User: The target is a probable UbiX-like flavin prenyltransferase: MKIIVGITGATGAIFGIRILQMLKSSEVETHLIMSPWAHATIQHETSYSVKEVEGLADHSYSYKDQAARISSGSYRVDGMIVAPCSMKTLASIRMGLADNLLTRSADVMLKERKKLLLMTRETPLNTIHLENMTALSKMGTIIFPPMPAFYNHPENVNDIIDHLAYRALDQFEIDTLGAKRWDGMKYRTKI
The starting binder is an antibody Fv: VH: EVQLVESGGGLVQPGGSLRLSCAASGFTLRDYYMHWVRQAPGKGLEWVASINPERGSTSYADSVKGRFTISADTSKNTAYLQMNSLRAEDTAVYYCARGSYSDITYTFTRLPFDYWGQGTLVTVSS VL: DIQMTQSPSSLSASVGDRVTITCRASQSIFEFLAWYQQKPGKAPKLLIYSYDKLQSGVPSRFSGSRSGTDFTLTISSLQPEDFATYYCQQLLSRITFGQGTKVEIK

Modelled complex:
């Protein structure tokens, strides 16, 4: 199984990193693309280095390398996750503006009818943002805003991040070692 | 109380087969990753195999891939290790271990092995 | 696979000594490391997970730390019951253990 992971400059770089960490423990081949601003966001928001993050992926690509193999529909990829997804990236994908490797790869997912998940992060949202999300949702794109859940009783921020990363990977039916699975029936059964 | 009890170890000739069992009590096997770890006499710990009993997904160390099969029967609350084409270097104490929810609710703590069985000895010799 | 190299392979120390055991990963494993204690003839026992978090019931004299790919288990004041072999374990990808460190009490 081959998954493209895109990290853009919206707040929440940890979501992309956690997804890569979870994929590292599975037999999923990962292809990483980071937007230029993602480097600054990683350094600002996390204690991780960009080099460490790149080391998680099996393949890491320059954002500008539109000749990369993942830019071609003939190179078989099973899906793509963009986490976090900025409103700029959302708009570019919606309008088919494939002017960099990340948006080109997403455009390929759409035309090849492969699963595309966008962890869209912005608040509050304006009508343009919502219309772009709607248009992509109608095309089968998974619009996945990183909204916290509390029914699993998170005790800290990492519990929230882990749950959201797990649920994003669950859309691809990827079994991640070490992820706690929420099952509403299980947690409501008092033993 | 959480308990893991291994059984099925013994003496076997090279090329032979054994099936190890790990009977779990005090928890529902379906909810936890289960692992087999072996320790050759006087040597360190070596991970062998893991299973997610809910999904049935498995992983194996390269040294045993193609020869060993991990499985689980959630109705019997028991994990298994089928060992085929045994070699002298497979001689070890075999532990089963539970990948845990720790007392801390981190879902990404990479479930360490919080409970281990007592181990069962497998001896492969002519 | 990610290689875990422990040092020293063995050490001798007196009751009350500060003991330090080091484990080096061949690549970044982030915080995904656990420490185990194994006494002769017994199954391993979890001490520390996520490199610095104590498992319930583990004495506070045990602590863990990290510097890049180097991880350290420290026993601040060695006790007679701490005679054992200690293993590190990486949990990022395809579980691997260090070779072990035997702690002998003089």
């Amino acid at each position: 199984m081959k998954i493209i992971v895109g990290i853009t400059g919206a707040t929440g770089a940890i979501f992309g990193i956690r997804i890569l960490q979870m994929l590292k423990s599975s037999e999923v081949e990962t292809h990483l693309i980071m937007s230029p601003w993602a480097h600054a966001t990683i350094q600002h928001e996390t204690s991780y280095s960009v080099k460490e993050v790149e080391g998680l992926a099996d393949h890491s690509y320059s954002y500008k390398d539109q000749a990369a193999r993942i830019s071609s529909g003939s190179y078989r990829v099973d899906g793509m996750i963009v986490a976090p997804c900025s409103m700029k990236t959302l708009a570019s994908i919606r309008m088919g503006l494939a002017d960099n490797l990340l948006t080109r790869s997403a455009d390929v997912m759409l035309k090849e009818r492969k699963k595309l998940l966008l962890m869209t992060r912005e608040t509050p949202l304006n009508t343009i943002h919502l219309e772009n999300m709607t248009a992509l949702s109608k095309m089968g794109t998974i619009i996945f805003p990183p909204m916290p859940a509390f029914y699993n009783h998170p005790e800290n921020v990492n519990d929230i991040i882990d749950h959201l990363a797990y649920r994003a990977l669950d859309q691809f039916e990827i079994d991640t070692l070490g992820a706690k699975r929420w099952d509403g029936m299980k947690y409501r059964t008092k033993i | 109380e959480v308990q893991l009890v291994e059984s099925g170890g013994g003496l076997v000739q090279p090329g032979g087969s054994l099936r190890l069992s790990c009977a779990a009590s005090g928890f529902t096997l379906r909810d936890y990753y289960m692992h087999w770890v072996r320790q050759a006499p006087g040597k360190g710990l070596e991970w062998v195999a893991s299973i997610n009993p809910e999904r049935g997904s498995t992983s194996y160390a390269d040294s045993v891939k193609g020869r060993f099969t991990i499985s689980a029967d959630t109705s019997k609350n028991t994990a298994y290790l089928q060992m085929n084409s045994l070699r002298a270097e497979d001689t070890a104490v075999y532990y089963c271990a539970r990948g845990s929810y720790s007392d801390i609710t981190y879902t990404f703590t990479r479930l360490p092995f919080d409970y281990w069985g007592q181990g069962t000895l497998v001896t492969v010799s002519s | 696979d990610i290689q875990m190299t422990q040092s020293p392979s063995s050490l001798s120390a007196s009751v009350g000594d500060r003991v330090t055991i080091t484990c080096r990963a061949s690549q970044s494993i982030f915080e995904f490391l656990a420490w185990y204690q194994q006494k002769p003839g017994k199954a391993p026992k979890l001490l520390i997970y996520s490199y610095d978090k104590l498992q319930s019931g583990v004495p506070s004299r045990f602590s863990g730390s990290r510097s890049g790919t180097d991880f350290t288990l420290t026993i601040s004041s060695l006790q007679p019951e701490d005679f054992a072999t200690y293993y590190c374990q990486q949990l990022l990808s395809r579980i691997t253990f260090g070779q072990g460190t035997k702690v002998e009490i003089k």
Where do they meet?

Model: The light chain sits against target Q21, K24, Y48, E52 and L56. Heavy CDR-H3 reaches the helical residues R18, M22 and D162, while CDR-H1 and CDR-H2 meet the target loop around D175 and L177. Numbering runs sequentially along each chain. All structures and effects here come from computer modelling, not measurement.

User: How do you rate light F30->N: helpful, harmful or neutral?

Model: Very harmful, by prediction. In CDR-L1, F30 lies against target Y48, E52 and L56, and with asparagine the model finds no reliable placement for the antibody. A small polar amide probably cannot replace the ring on this partly hydrophobic patch.

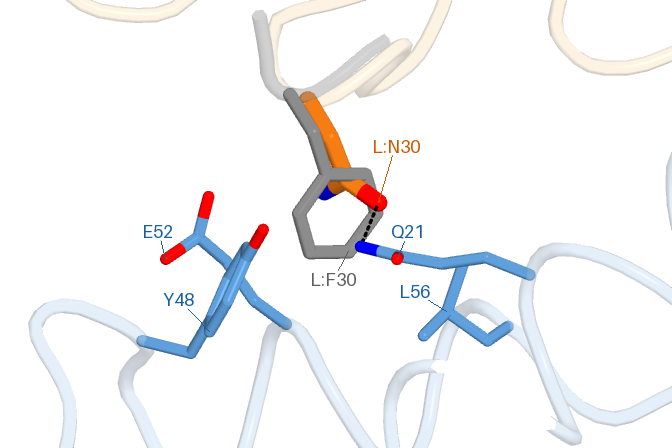
Light F30->N beside target Q21, Y48, E52 and L56, with the old side chain gray, the new one orange and the target blue. Dashes in these pictures mark polar contacts in a single prediction; only those that persist from model to model count as bonds in the text.

User: How would the binder fare with heavy P112->A?

Model: Likely far better, and this becomes the current lead. Neither residue makes a steady target contact from this CDR-H3 position. Elsewhere, heavy Y33, Y106 and T109 gain packing on target T176, A179 and N158 respectively, though light S93 loses a hydrogen bond. Removing proline's backbone constraint may let the loop settle more favorably.

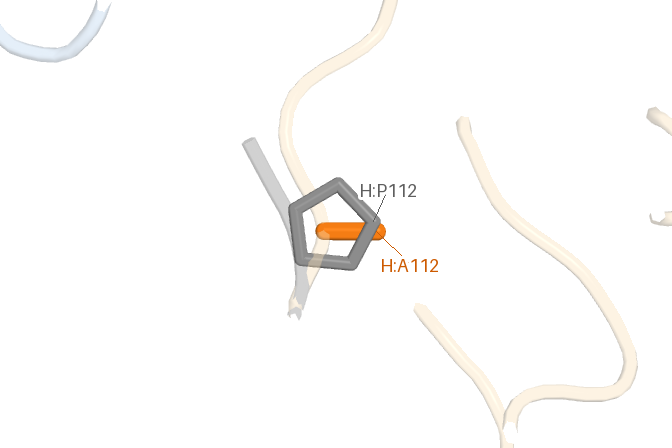
Heavy P112->A, with no target residue near enough to draw.

User: Is it a worse binder after heavy T107->Y?

Model: Yes, it is predicted to bind worse. T107 in CDR-H3 rests against target D159 and D162, whereas tyrosine keeps only D159. The ring may be too bulky for this acidic helix face.

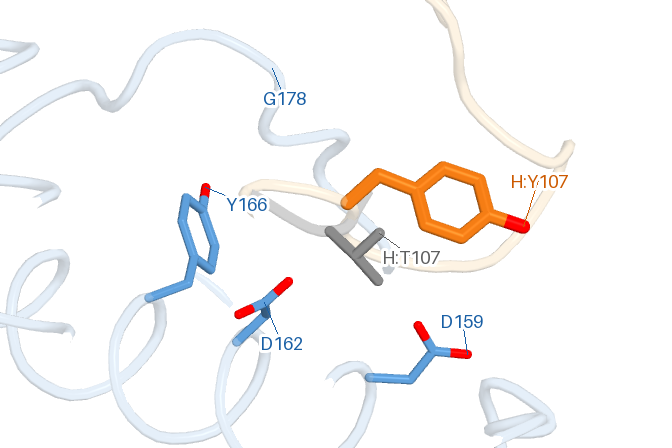
Heavy T107->Y near target D159, D162, Y166 and G178.

User: Is light S28->R/L92->M worth pursuing?

Model: No, predicted binding is far worse, with no dependable pose. S28 in CDR-L1 hydrogen-bonds to target E52, and L92 in CDR-L3 nestles against target Q21, K24 and L56. Arginine might seem to suit a glutamate, but longer side chains may fit these spots poorly. Either mutation could be responsible.

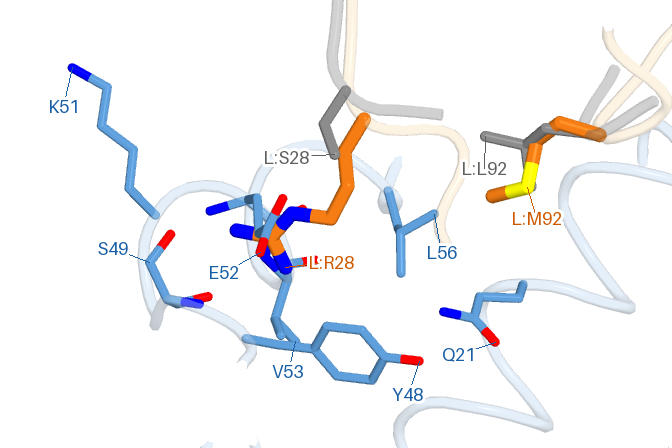
Light S28->R/L92->M laid onto the earlier design's pose, near target Q21, Y48, E52 and L56.

User: What is your rating of heavy E54->S/D103->G?

Model: It is predicted to help, and both mutations join the current lead. E54 in CDR-H2 only grazes target K180, while D103 in CDR-H3 and both replacements lack steady contacts. The pose shifts: heavy Y33 and N52 gain hydrogen bonds to target T176 and Y166 respectively, and heavy S50 meets target L177. Shedding negative charge near an acid-rich site may help, as may glycine's flexibility, but neither mutation is isolated.

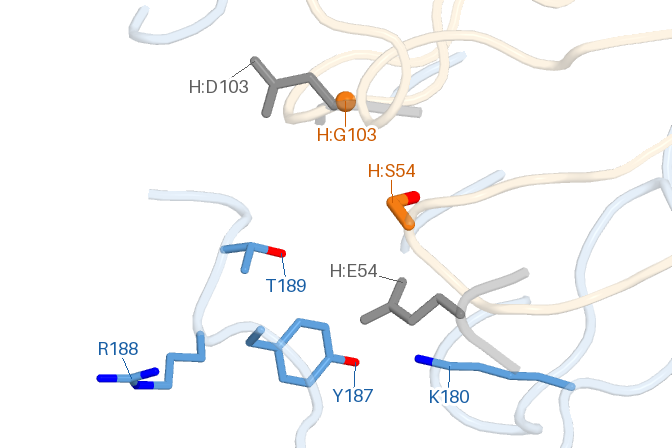
Heavy E54->S/D103->G with target K180, Y187, R188 and T189.

User: Were it to carry heavy R30->K/R110->K and light F32->Y, how would it compare?

Model: Likely worse than the current lead. Heavy K110 preserves arginine's salt bridges from CDR-H3 to target E155 and D159, and heavy K30 adds one to target D183. Light Y32 keeps its packing on target Q21 and adds hydrogen bonds to R18 and Q21. However, the pose moves, and heavy Y33 and S50 lose contacts with the target's D175–L177 loop. Those losses may outweigh the new bonds.

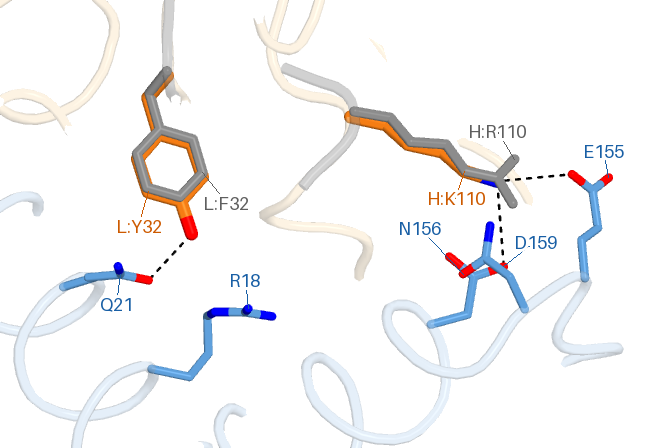
Heavy R110->K and light F32->Y with target R18, Q21, E155 and D159.

User: Does heavy I104->T/F108->H with light F30->Y weaken binding?

Model: Yes, according to the prediction. Heavy F108 fills a CDR-H3 berth among target R18, Q21, M22, S25, D162 and T176, and histidine keeps side-chain packing only with R18, Q21 and M22. Heavy T104 gives up isoleucine's packing on target Y151 and N152. Light Y30 retains the ring's contacts and adds hydrogen bonds to the target backbone. Thinner CDR-H3 packing is a plausible cause, though the three effects are entangled.

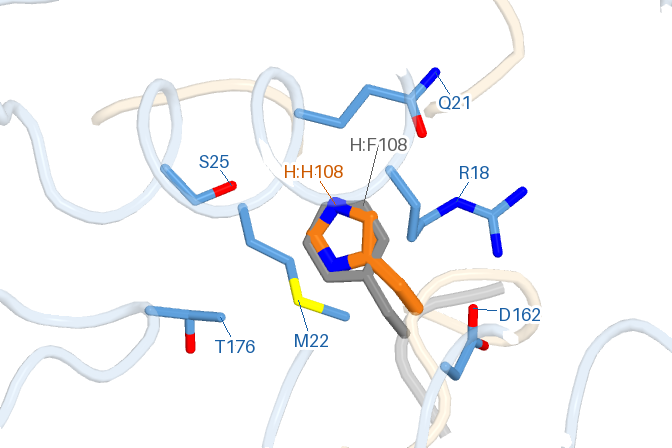
Heavy F108->H among target R18, Q21, M22, S25, D162 and T176.

User: Is heavy I104->T alone worth pursuing?

Model: No, it is expected to bind worse. Isoleucine lies against target Y151 and N152, with a backbone hydrogen bond to H163, but threonine only brushes N152. The pose also shifts, costing heavy Y33 and S50 contacts. In this lead, the larger side chain seems to help seat CDR-H3, and its loss could explain the previous result too.

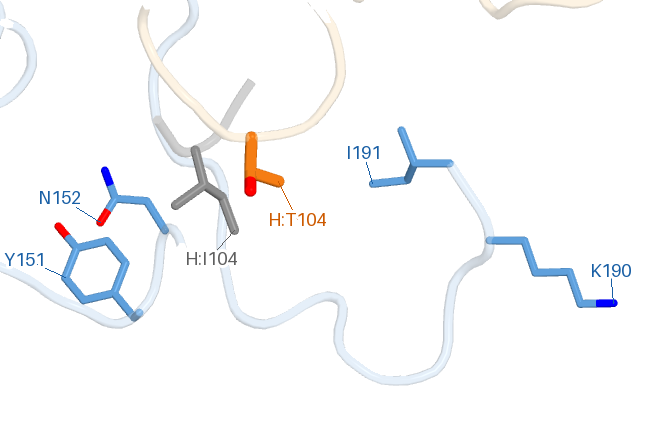
Heavy I104->T near target Y151, N152, K190 and I191.

User: Does heavy Y33->T/I104->K help, hurt or do neither?

Model: It is predicted to be about neutral, so the lead stands. Y33 in CDR-H1 hydrogen-bonds to target D175 and T176 and lies against L177, while threonine merely skims L177 and G178. Heavy K104 makes only glancing contacts, and heavy N52 loses its hydrogen bonds as the pose changes. The contacts do not explain why so much loss costs so little.

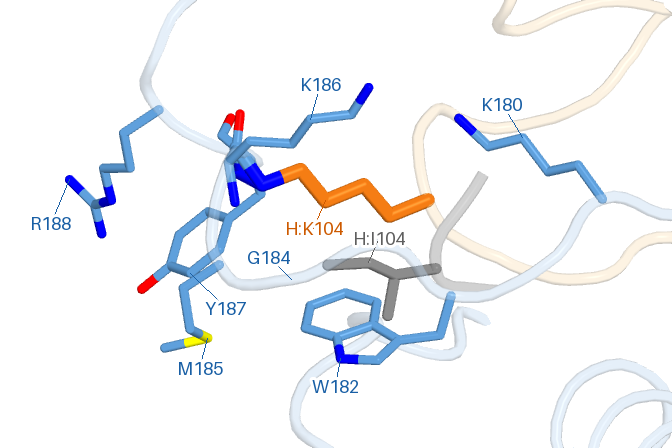
Heavy I104->K near target K180, W182, K186 and R188.

User: How would heavy R110->L with light F30->Y fare?

Model: Likely far worse, and the model cannot place the antibody with confidence. Leucine cannot form arginine's salt bridges to target E155 and D159. Light Y30 kept its packing in an earlier variant, so the lost charge is the likelier cause, though that is an inference.

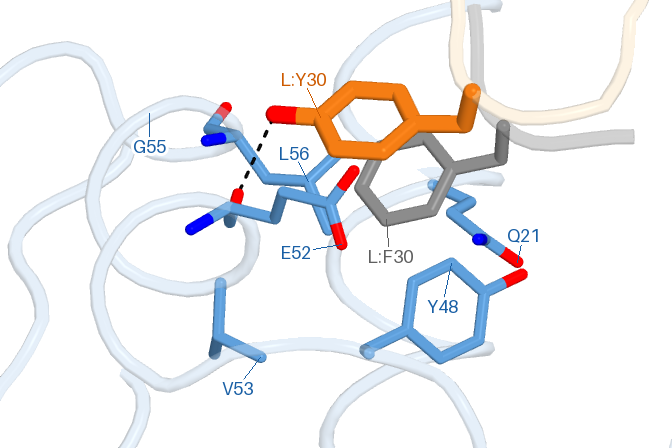
Light F30->Y beside target Y48, E52, V53 and L56.

User: Is the binder worse after heavy R30->S/R110->Y/A112->G?

Model: Yes, far worse in the model. Heavy Y110 forfeits both salt bridges and scarcely reaches target D162, and the pose shifts. Heavy positions 30 and 112 have no steady contact before or after. The missing positive charge is again suspect, but glycine could also loosen CDR-H3.

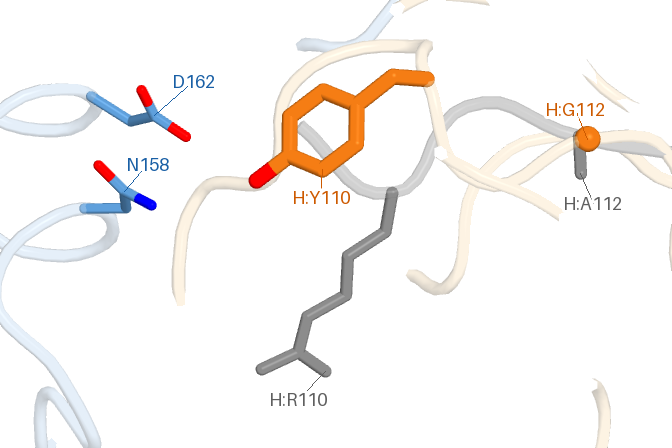
Heavy R110->Y/A112->G near target N158 and D162, with the old binder laid onto the new pose.

User: Does heavy N52->K/R110->W merit pursuit?

Model: No, predicted binding is worse. In a shifted pose, heavy W110 lies against target R18, Q21 and M22 and hydrogen-bonds to S25, leaving the acidic pair behind. Heavy K52 in CDR-H2 keeps asparagine's hydrogen bond to target Y166 but loses the one to D175. The new packing apparently does not make up for the lost polar contacts.

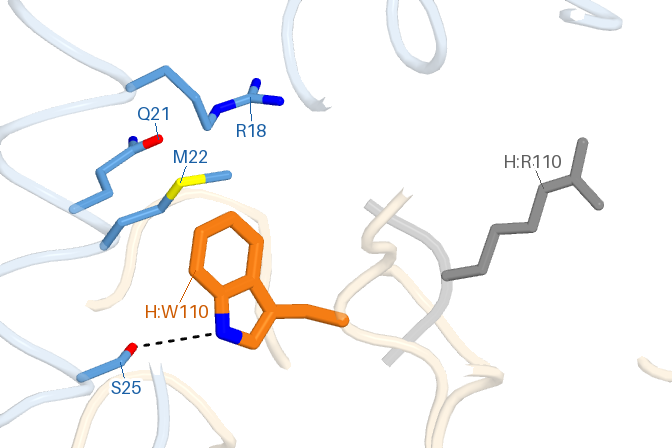
Heavy R110->W with target R18, Q21, M22 and S25, the old binder laid onto the new pose.

User: How do you rate light Q27->Y?

Model: It is predicted to hurt. Q27 in CDR-L1 just brushes target K24, and tyrosine finds no steady partner. The pose changes, with heavy R30 and D31 gaining salt bridges while heavy Y33 and S50 lose contacts on the target's D175–L177 loop. The local contacts do not explain that movement.

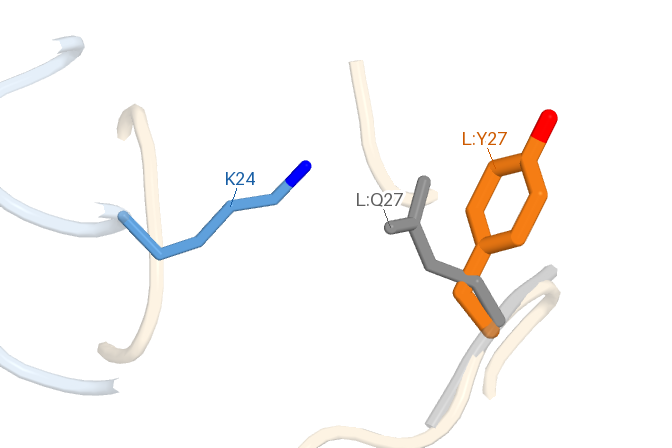
Light Q27->Y beside target K24.

User: How would heavy Y33->N/I104->T/Y106->F compare with the current lead?

Model: Likely better, and all three mutations are carried forward. Heavy F106 in CDR-H3 keeps its ring against target Y166 and T176, but loses the M22 contact and tyrosine's hydrogen bond to T176. Heavy N33 and T104 touch the target only lightly, so the contacts do not explain the gain. Since I104->T alone is predicted to hurt, the benefit presumably comes from the other mutations or from the combination.

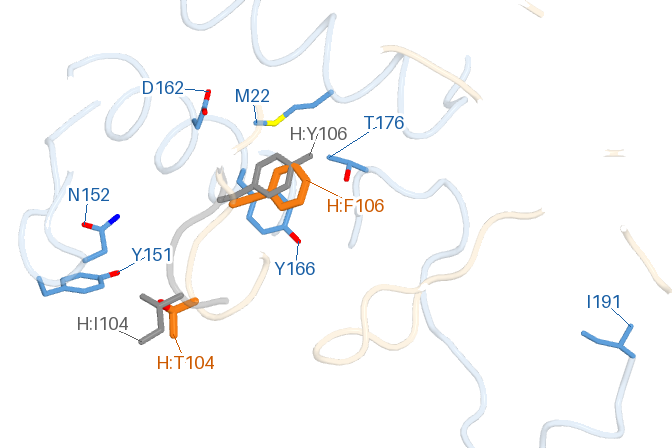
Heavy I104->T/Y106->F with target M22, Y151, N152, Y166 and T176.

User: Does it bind worse with heavy T105->I/T109->I?

Model: Yes, far worse by prediction. In CDR-H3, T105 hydrogen-bonds to target H163, while T109 bonds to target D162 through both side chain and backbone. The isoleucines lack hydroxyls and, in a shifted pose, only graze target K180 and R18. This polar helix face seems to favor small hydrogen-bonding residues, though the two mutations cannot be separated.

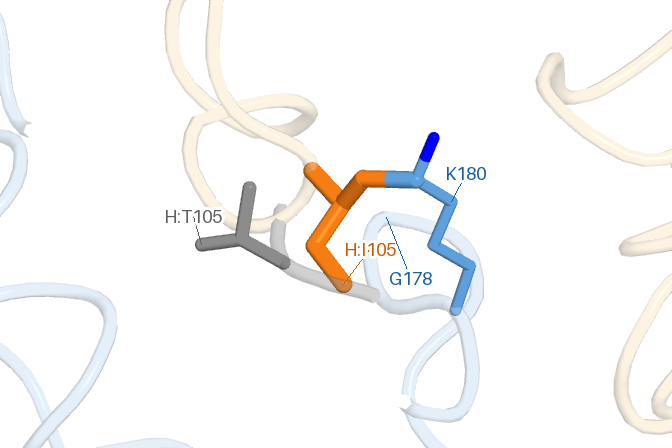
Heavy T105->I near target G178 and K180, with the old binder laid onto the new pose.

User: Is heavy S50->T worth pursuing?

Model: No, it is expected to bind worse. Both residues sit against target L177, but the pose shifts and nearby heavy N52 loses its hydrogen bonds to target Y166 and D175. The extra methyl may nudge CDR-H2 out of place.

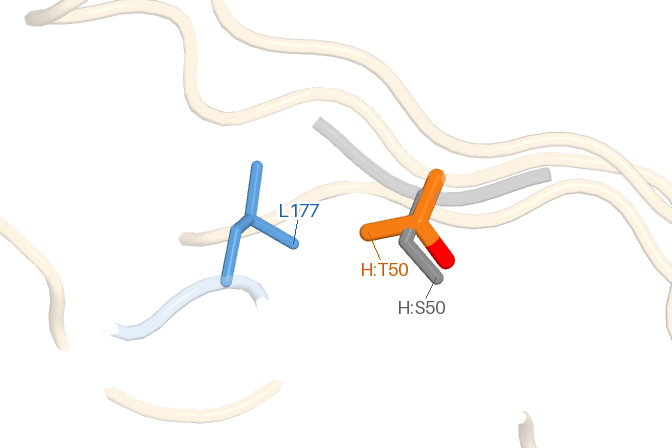
Heavy S50->T against target L177.

User: Which design is best overall, and what does this target want?

Model: The best carries heavy Y33->N/E54->S/D103->G/I104->T/Y106->F/P112->A and the original light chain. It has a confidently modelled interface and is predicted to bind far better than the start.
Its sequence is: VH: EVQLVESGGGLVQPGGSLRLSCAASGFTLRDYNMHWVRQAPGKGLEWVASINPSRGSTSYADSVKGRFTISADTSKNTAYLQMNSLRAEDTAVYYCARGSYSGTTFTFTRLAFDYWGQGTLVTVSS VL: DIQMTQSPSSLSASVGDRVTITCRASQSIFEFLAWYQQKPGKAPKLLIYSYDKLQSGVPSRFSGSRSGTDFTLTISSLQPEDFATYYCQQLLSRITFGQGTKVEIK

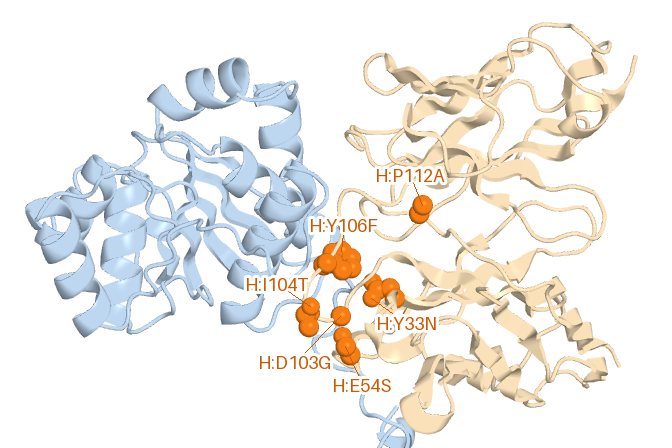
The final complex, with the target pale blue, the binder pale orange and side chains that differ from the start as orange spheres.

The predictions favor aromatic rings at light 30, over target Y48, E52 and L56, at heavy 108, beside target R18, Q21 and M22, and at heavy 106, against target Y166. They favor small hydroxyl-bearing residues at heavy 105 and 109 for target H163 and D162, and arginine at heavy 110 for target E155 and D159. In CDR-H2, small S50 and hydrogen-bonding N52 suit the target's D175–L177 loop. Heavy 112 does much better as alanine than proline, apparently through loop shape.

They disfavor a small polar residue at light 30 and added bulk at heavy 50, heavy 107 or light 27. Losing the charge at heavy 110, replacing the heavy 105 and 109 hydroxyls, or lengthening light 28 and 92 also looks risky, though that evidence comes from combined mutations.